Mutating an antibody Fv against a DUF3297 family protein

The target is a DUF3297 family protein from Methylophaga sp., possibly a single domain of it: MNDTTSLPVLPDRLSIDPKSPHHIAEIFEHNIGIRVNGKERNDVDEYCISEGWVKIASLKAVDRRGQPLMMKIKGTIEAYYL

The starting Fv, numbered sequentially along each chain, is: VH: DVQLQESGPSLVKPSQTLSLTCSVTGDSITSDAWSWIRKFPGNRLEYMGYVSSSGSTFYNPSLKSRISITRDTSKNQYYLDLNSVTTEDTATYYCANEDLEYWGQGTLVTVSA VL: DIVLTQSPATLSVTPGNSVSLSCRASQSIIIKLHWYQQKSHESPRLLIKYLSLSASGIPSRFSGSGSGTDFTLSINSVETEDFGMYFCQQSQRYPYTFGGGTKLEIK

Folding the sequences together gives this model.
Amino acid sequence: MNDTTSLPVLPDRLSIDPKSPHHIAEIFEHNIGIRVNGKERNDVDEYCISEGWVKIASLKAVDRRGQPLMMKIKGTIEAYYL
Amino acid sequence: DVQLQESGPSLVKPSQTLSLTCSVTGDSITSDAWSWIRKFPGNRLEYMGYVSSSGSTFYNPSLKSRISITRDTSKNQYYLDLNSVTTEDTATYYCANEDLEYWGQGTLVTVSA
Amino acid sequence: DIVLTQSPATLSVTPGNSVSLSCRASQSIIIKLHWYQQKSHESPRLLIKYLSLSASGIPSRFSGSGSGTDFTLSINSVETEDFGMYFCQQSQRYPYTFGGGTKLEIK
């Protein structure tokens, strides 16, 4: 038996931000892994597979609201359940 | 300018449902995501869950079989229902926005026979 | 879940002295580590967000630092209004979790 048959399908685009239209709350009951160009990342806030990018929070820059700026990193994106 | 205020009973009997309301002013409830947090005696804080801006919900797995978070956009309120409470659910309950920047005042709920 | 362990549990300090409060995480945290102050059953007050960014209206004597699993809240020249509870909180993974707190009290 494979537990993945009970898991929500990972979408083309997904955001951790509950205010995003790309947020799917039930997916975050599970742990998600992300690879960019074959290398795992643990700092991804949003991904889009078809457009080939992830967004991560900047460690150095903030927007006008005092939140970290989101940086887009392009590449081949893989998303999977851990 | 966003303000949150918890309301509900301060005493609930074991096995009953704890039901709380958070009233939000200064912003539309659909423009943010909204959380429930509780603080036990002894200063332990627990994140309980949220309702997203689209109305979907996340629940802490430790509570998932017992918790329900809902909202009423016409009243600009969201709600906590916690079923089958025990004395271990005695805590101060807070509502807050998703960033946990704006908090209500907190309401102590005691679960006692 | 990411467990946050704060130390010490209680820190006694004379006003005017400086202190450091520790928060250690069970897993590495990249940027989403935040600090709150809570007095006498008041609401938590956000002090520091994303490791080191001051929240709006927070005095400059509060600063945050750290990386990986070790994080610190520093209070330079503690004032009498600073006494109370301090919590770290992570928003890197659901569910969000809080540390057990450090009580800052007058010596």

None of these binders has been made or tested, and both the structures and the binding effects are computed predictions.

What happens on mutating heavy-chain serine 53 to valine, in CDR-H2, and light-chain tyrosine 94 to phenylalanine, in CDR-L3? The pair is expected to enhance affinity. Val53 gives up serine's hydrogen bonds to the backbone of target Pro18 and Lys19, keeps the main-chain bond to Pro18, and rests against Lys19. Phe94 trades a hydrogen bond to the target's Ile16 backbone for nonpolar contact with that residue, and stays beside Phe28. These surfaces may suit hydrocarbon better than hydroxyls, though neither mutation can be credited alone. This variant becomes the incumbent, the best design so far.

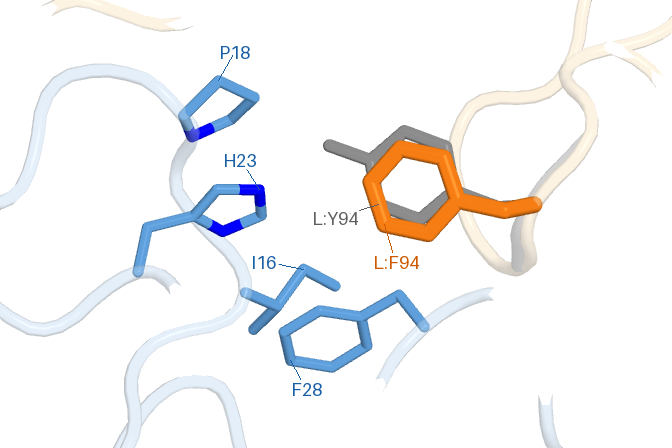
Light-chain tyrosine 94 to phenylalanine near target Ile16, Pro18, His23 and Phe28, with the old side chain gray, the new one orange and the target's residues blue. Dashes in these pictures mark polar contacts in a single prediction; the text goes by what most predictions agree on, which may be fewer bonds.

How does heavy-chain phenylalanine 58 to alanine, in CDR-H2, fare? The calculation favors it. The ring lay against Glu29 on a target helix, whereas the methyl meets Ala25. Heavy-chain Ser56 now hydrogen-bonds to the Ala25 backbone, and the main chain of heavy-chain Tyr59 to Glu29, so the ring may have hindered the loop's fit. Farther away, a salt bridge to target Lys19 passes from heavy-chain Glu98 to Asp32, and Glu98 no longer sits near the like charge of target Asp17. Ala58 is carried forward.

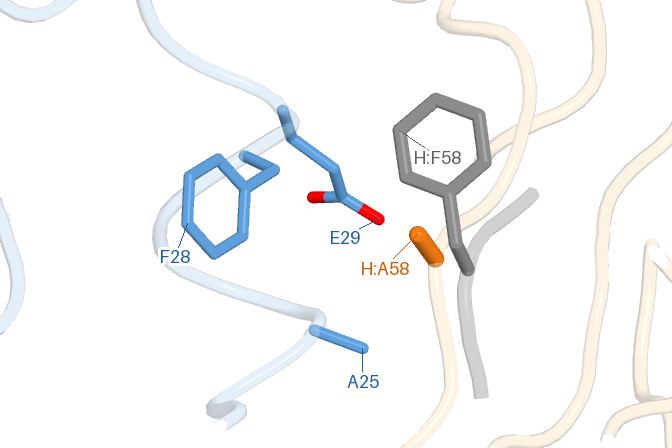
Heavy-chain phenylalanine 58 to alanine, with target Ala25, Phe28 and Glu29.

What does light-chain serine 52 to isoleucine do in CDR-L2? Predicted affinity stays about the same. Serine had no lasting contact with the target, while isoleucine reaches Leu59 in a target loop. The two side chains are chemically well matched, but the added contact brings no evident benefit, and the incumbent keeps Ser52.

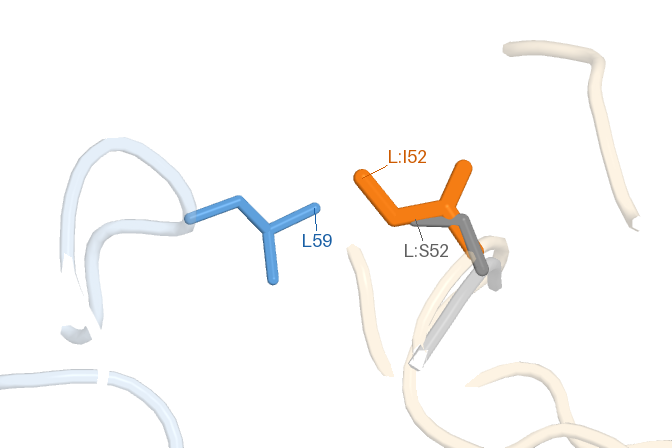
Light-chain serine 52 to isoleucine, with target Leu59.

What about heavy-chain glutamate 98 to isoleucine, in CDR-H3? This variant is a better predicted binder. Glutamate leaned on target Pro18, and isoleucine covers both Pro18 and Lys19. A proline ring and a lysine's carbon stem plausibly suit a nonpolar neighbor better than a carboxylate, which is costly to take out of water. Heavy-chain Ser56 also settles against target Ala25. The gain comes although heavy-chain Asp32 loses its salt bridge to Lys19 and light-chain Gln92 its hydrogen bond to the target's Asn42 backbone. Ile98 joins the incumbent.

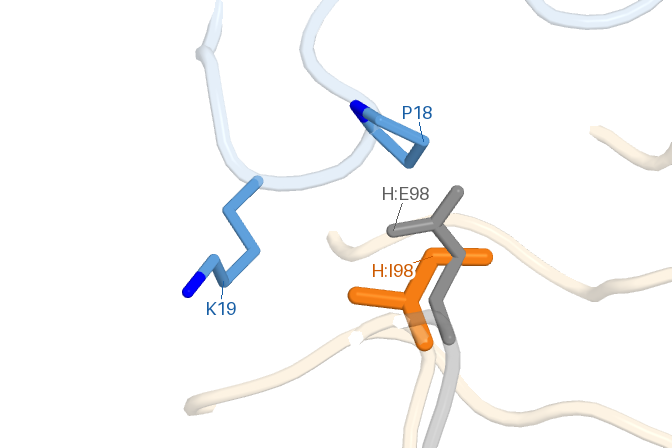
Heavy-chain glutamate 98 to isoleucine, with target Pro18 and Lys19.

Does heavy-chain serine 56 to threonine, in CDR-H2, make a difference? The calculation finds little to choose between them. Both residues touch target Ala25 and hydrogen-bond to its backbone. Threonine preserves the hydroxyl, and its extra methyl appears to add nothing, so Ser56 stays.

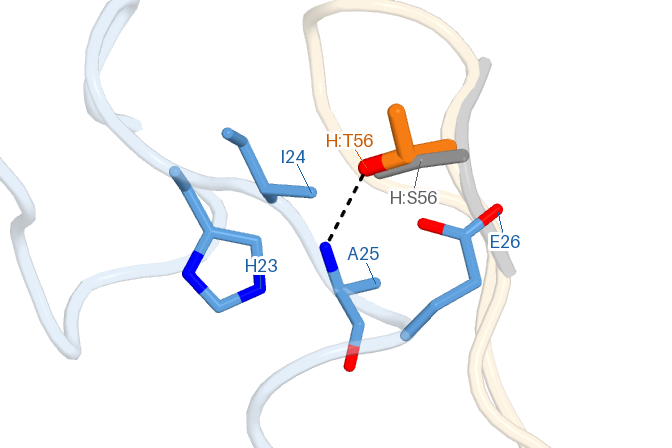
Heavy-chain serine 56 to threonine, with target His23, Ile24, Ala25 and Glu26.

How does the same loop respond to heavy-chain serine 54 to glutamate? No real change in affinity is expected. Serine only grazed target His23, and the longer glutamate lies against Pro21. It forms no salt bridge, and its charge may simply remain in water. The incumbent is unchanged.

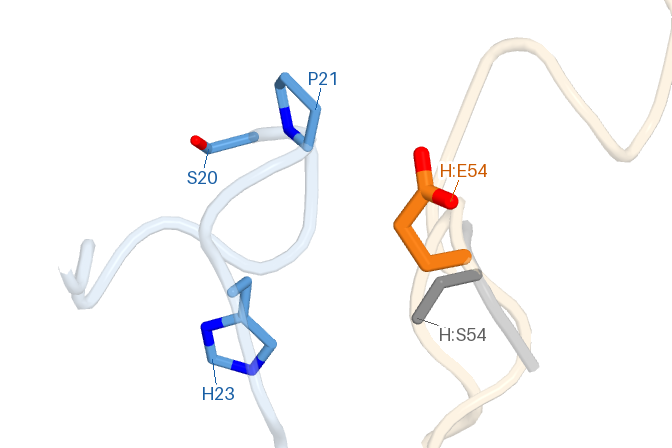
Heavy-chain serine 54 to glutamate, with target Ser20, Pro21 and His23.

What follows from light-chain lysine 32 to tyrosine, in CDR-L1? It is expected to reduce affinity. Lysine formed a salt bridge with Asp45 on a target strand. Tyrosine offers Asp45 a neutral hydrogen bond and sets its ring against target Ile16. Light-chain Tyr50 and Gln92 gain hydrogen bonds to target Gln67 and the Asn42 backbone, respectively, while light-chain Ile31 leaves target Ala57. The new contacts apparently cannot make up for the lost charge pair, and Lys32 is retained.

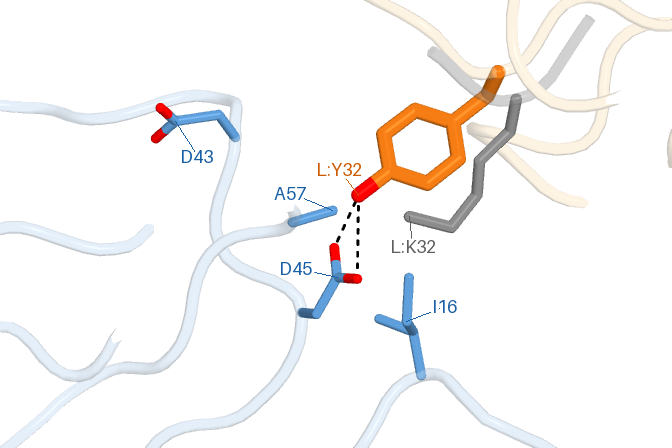
Light-chain lysine 32 to tyrosine, with target Ile16, Asp43, Asp45 and Ala57.

Where does heavy-chain alanine 58 to isoleucine leave the design? Its predicted binding is about level with the incumbent's. Isoleucine extends from target Ala25 to Phe28 and Glu29, and light-chain Tyr50 gains a hydrogen bond to target Gln67. In exchange, heavy-chain Tyr59 loses its bond to Glu29, heavy-chain Ser56 fits less closely against Ala25, and light-chain Phe94 leaves Glu29. These effects may cancel. Position 58 thus seems to accept small or branched aliphatic residues more readily than the original ring. Ala58 stays.

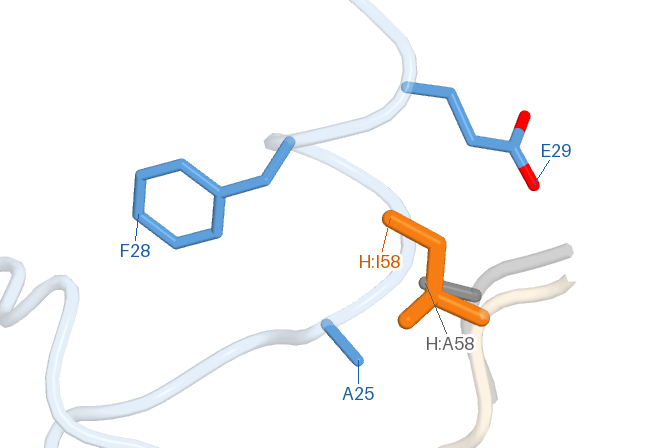
Heavy-chain alanine 58 to isoleucine, with target Ala25, Phe28 and Glu29.

What if heavy-chain serine 56 to threonine is combined with heavy-chain aspartate 99 to glycine, in CDR-H3? The pair is expected neither to help nor to hurt. Thr56 again reproduces serine's contacts with target Ala25, while Gly99 gives up a salt bridge to target Lys19 and holds no contact of its own. Because Thr56 was neutral alone, this salt bridge probably contributes little. Neither mutation is kept.

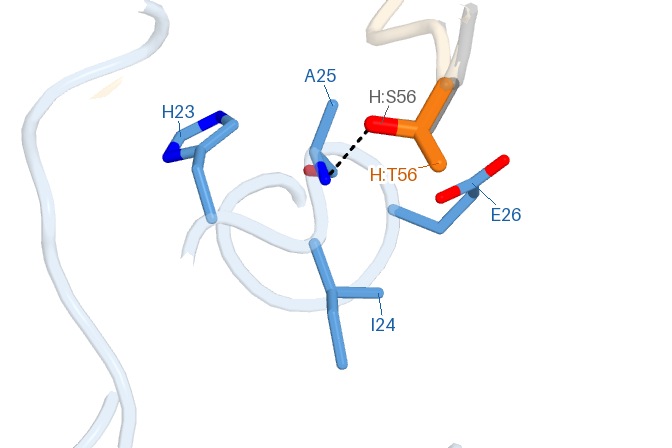
Heavy-chain serine 56 to threonine, with target His23, Ile24, Ala25 and Glu26.

What comes of heavy-chain threonine 57 to valine, in CDR-H2, with light-chain isoleucine 30 to threonine, in CDR-L1? Modelled affinity hardly moves. Either residue at 57 merely brushes target Ala25, Glu26 and Glu29, and either residue at 30 sits against target Asn42 and Asp43. Threonine is a reasonable match for that polar patch. Light-chain Ser28 and Gln92 gain hydrogen bonds to Asn42, while heavy-chain Ser56 eases away from Ala25. With no net gain, the incumbent stands.

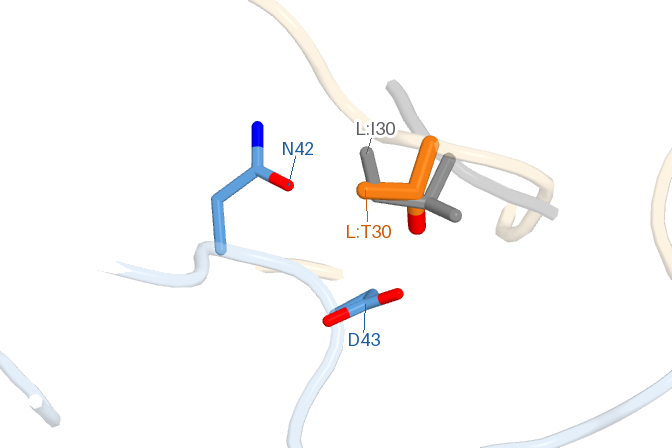
Light-chain isoleucine 30 to threonine, with target Asn42 and Asp43.

How do light-chain isoleucine 31 to valine, in CDR-L1, and light-chain phenylalanine 94 to leucine fare together? They give a poorer predicted binder. Ile31 spanned target Ala57, Leu59 and Pro68, but the shorter valine reaches only Leu59. Leu94 keeps target Phe28 and loses Glu29. Light-chain Leu51 also comes off Leu59 and heavy-chain Ser56 loosens against Ala25, although light-chain Tyr50 gains a hydrogen bond to Gln67. Thinner nonpolar coverage is a likely cause, but the two mutations' shares are unknown. Both are discarded.

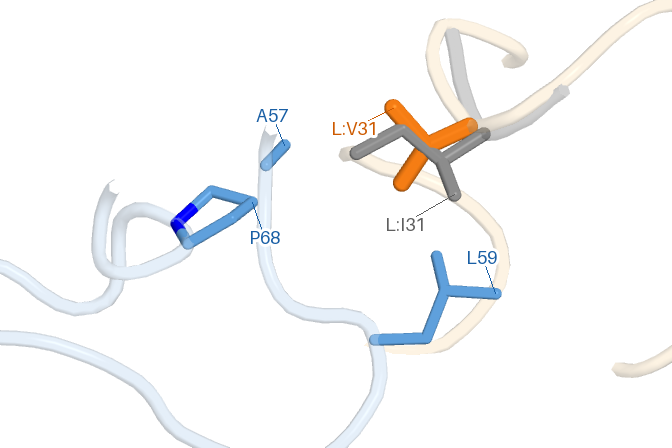
Light-chain isoleucine 31 to valine, with target Ala57, Leu59 and Pro68.

What is the effect of heavy-chain alanine 33 to methionine, in CDR-H1? It is expected to reduce affinity sharply. Alanine's methyl met target Pro18, and methionine touches both Pro18 and Lys19. Light-chain Lys32 gains contact with target Ile16, and heavy-chain Ser56 sits less snugly on Ala25. These changes do not explain so large a drop. One possibility is crowding, since heavy-chain Tyr50, Ser52 and Ile98 already surround Pro18. Ala33 remains.

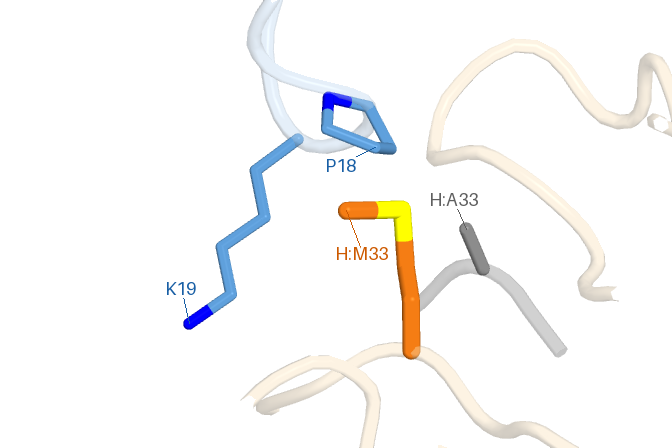
Heavy-chain alanine 33 to methionine, with target Pro18 and Lys19.

What happens in CDR-L3 with light-chain arginine 93 to lysine and light-chain tyrosine 96 to leucine? The calculation disfavors the combination. Arginine hydrogen-bonded to target Asn31, which lysine only skims despite carrying the same charge. Tyr96 had a marginal contact with target Pro18, and leucine has none that persists. Heavy-chain Ala58 gains contact with target Glu29 and light-chain Gln92 bonds to the Asn42 backbone, while heavy-chain Ser56 slackens against Ala25. The loss could reflect the missing guanidinium, the missing ring or both, and neither mutation is adopted.

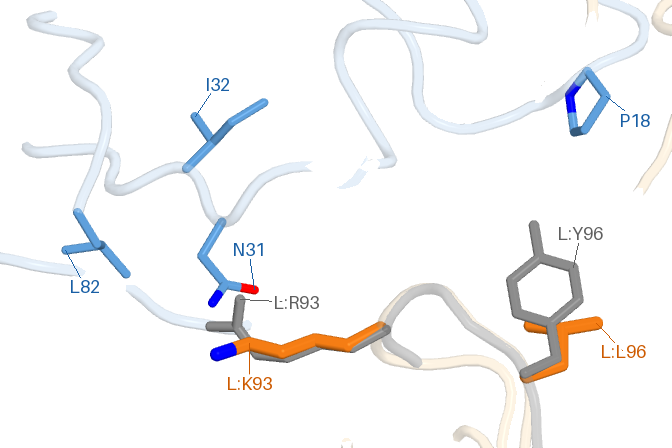
Light-chain arginine 93 to lysine and tyrosine 96 to leucine, with target Pro18, Asn31, Ile32 and Leu82.

What about heavy-chain aspartate 32 to glutamate, in CDR-H1, with heavy-chain tyrosine 50 to phenylalanine, in CDR-H2? Together they are expected to hurt binding. Glu32 lies along target Lys19, which aspartate scarcely reached. Phe50 still meets target Pro18 and Ala25, but without the hydroxyl it loses both the hydrogen bond and the close contact with His23. Heavy-chain Ser56 also loses its hold on Ala25, hydrogen bond included. The hydroxyl is a plausible cause, though Glu32 may contribute. The incumbent keeps its place.

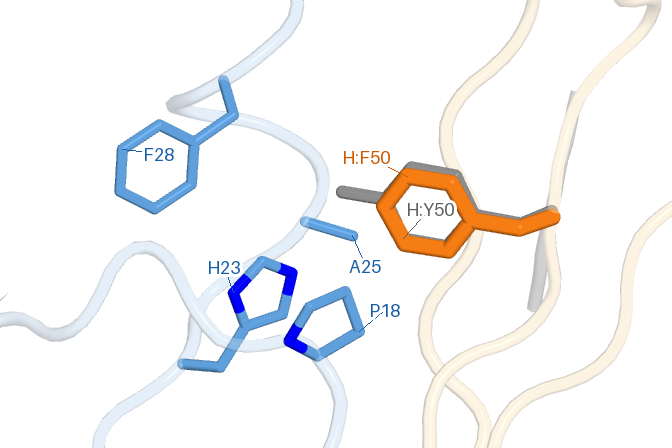
Heavy-chain tyrosine 50 to phenylalanine, with target Pro18, His23, Ala25 and Phe28.

Does heavy-chain valine 53 to alanine alter anything? Predicted binding is essentially unchanged. Alanine preserves the main-chain hydrogen bond to target Pro18 and the contact with Lys19, which heavy-chain Asp32 now also meets. A methyl seems sufficient here, but it offers no advantage, so Val53 stays.

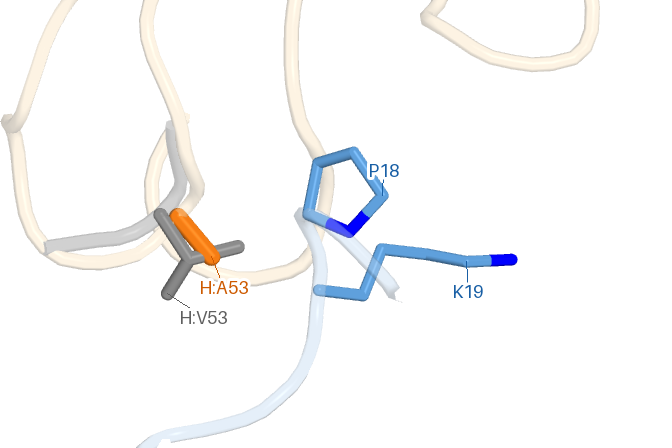
Heavy-chain valine 53 to alanine, with target Pro18 and Lys19.

How does heavy-chain aspartate 32 to proline compare? The variant is a poorer predicted binder. Proline rests against target Lys19, where aspartate made only a glancing contact, so the contacts alone do not account for the result. Proline removes a backbone NH and restricts the main chain, which may disturb CDR-H1 beside Ala33. Asp32 is retained.

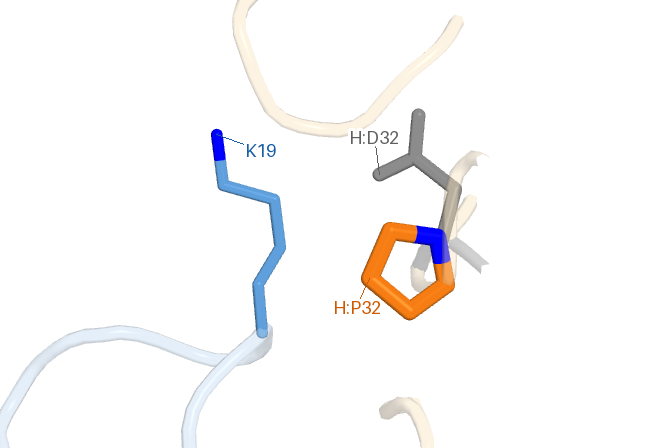
Heavy-chain aspartate 32 to proline, with target Lys19.

What results from light-chain tyrosine 50 to leucine and light-chain leucine 51 to phenylalanine, both in CDR-L2? The pair is expected to reduce affinity. Leu50 still touches target Pro68, though it lacks the flat aromatic face that often suits proline. Phe51 fails to maintain leucine's contact with target Leu59. Light-chain Ile31 loses target Ala57, while light-chain Gln92 gains a hydrogen bond to the Asn42 backbone. The nonpolar patch seems less well fitted, through either mutation or both, and the incumbent is kept.

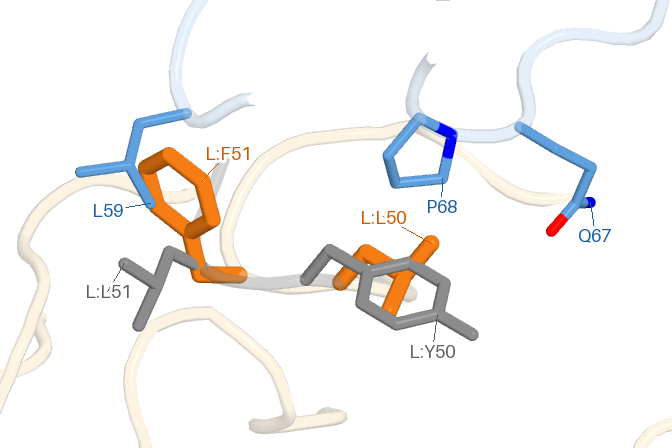
Light-chain tyrosine 50 to leucine and leucine 51 to phenylalanine, with target Leu59, Gln67 and Pro68.

The best design overall carries heavy-chain Val53, Ala58 and Ile98 and light-chain Phe94. It is a far better predicted binder than the starting Fv, and its interface is modelled with confidence. Its sequence is: VH: DVQLQESGPSLVKPSQTLSLTCSVTGDSITSDAWSWIRKFPGNRLEYMGYVSVSGSTAYNPSLKSRISITRDTSKNQYYLDLNSVTTEDTATYYCANIDLEYWGQGTLVTVSA VL: DIVLTQSPATLSVTPGNSVSLSCRASQSIIIKLHWYQQKSHESPRLLIKYLSLSASGIPSRFSGSGSGTDFTLSINSVETEDFGMYFCQQSQRFPYTFGGGTKLEIK

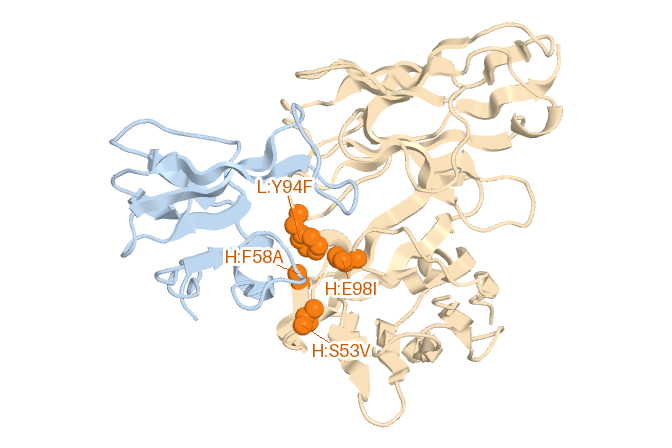
The whole final complex, with the target pale blue, the binder pale orange and the side chains that differ from the start as orange spheres.

What does this target want from a binder? Around its Pro18 and Lys19, the predictions favor a close, largely nonpolar fit from the heavy chain: a small Ala33, a hydrophobic Ile98, and valine or alanine at 53 with its main chain bonded to Pro18. Salt bridges to Lys19 appear dispensable. Heavy-chain Tyr50 is worth keeping for its hydrogen bond to target His23. Along the target helix bearing Ala25, Phe28 and Glu29, the calculation favors alanine or isoleucine at heavy-chain 58 and accepts serine or threonine at 56, with light-chain Phe94 against Phe28.

On the light chain, the predictions favor Lys32 opposite target Asp45. Paired mutations suggest, less firmly, keeping Arg93 for target Asn31, and Ile31, Tyr50 and Leu51 over the target's Ala57, Leu59 and Pro68. The calculation disfavors methionine at heavy-chain 33 most of all, and also proline at heavy-chain 32, phenylalanine at 58, glutamate at 98 and tyrosine at light-chain 32. Extra contact alone, as at light-chain 52 or heavy-chain 54, brings no predicted gain.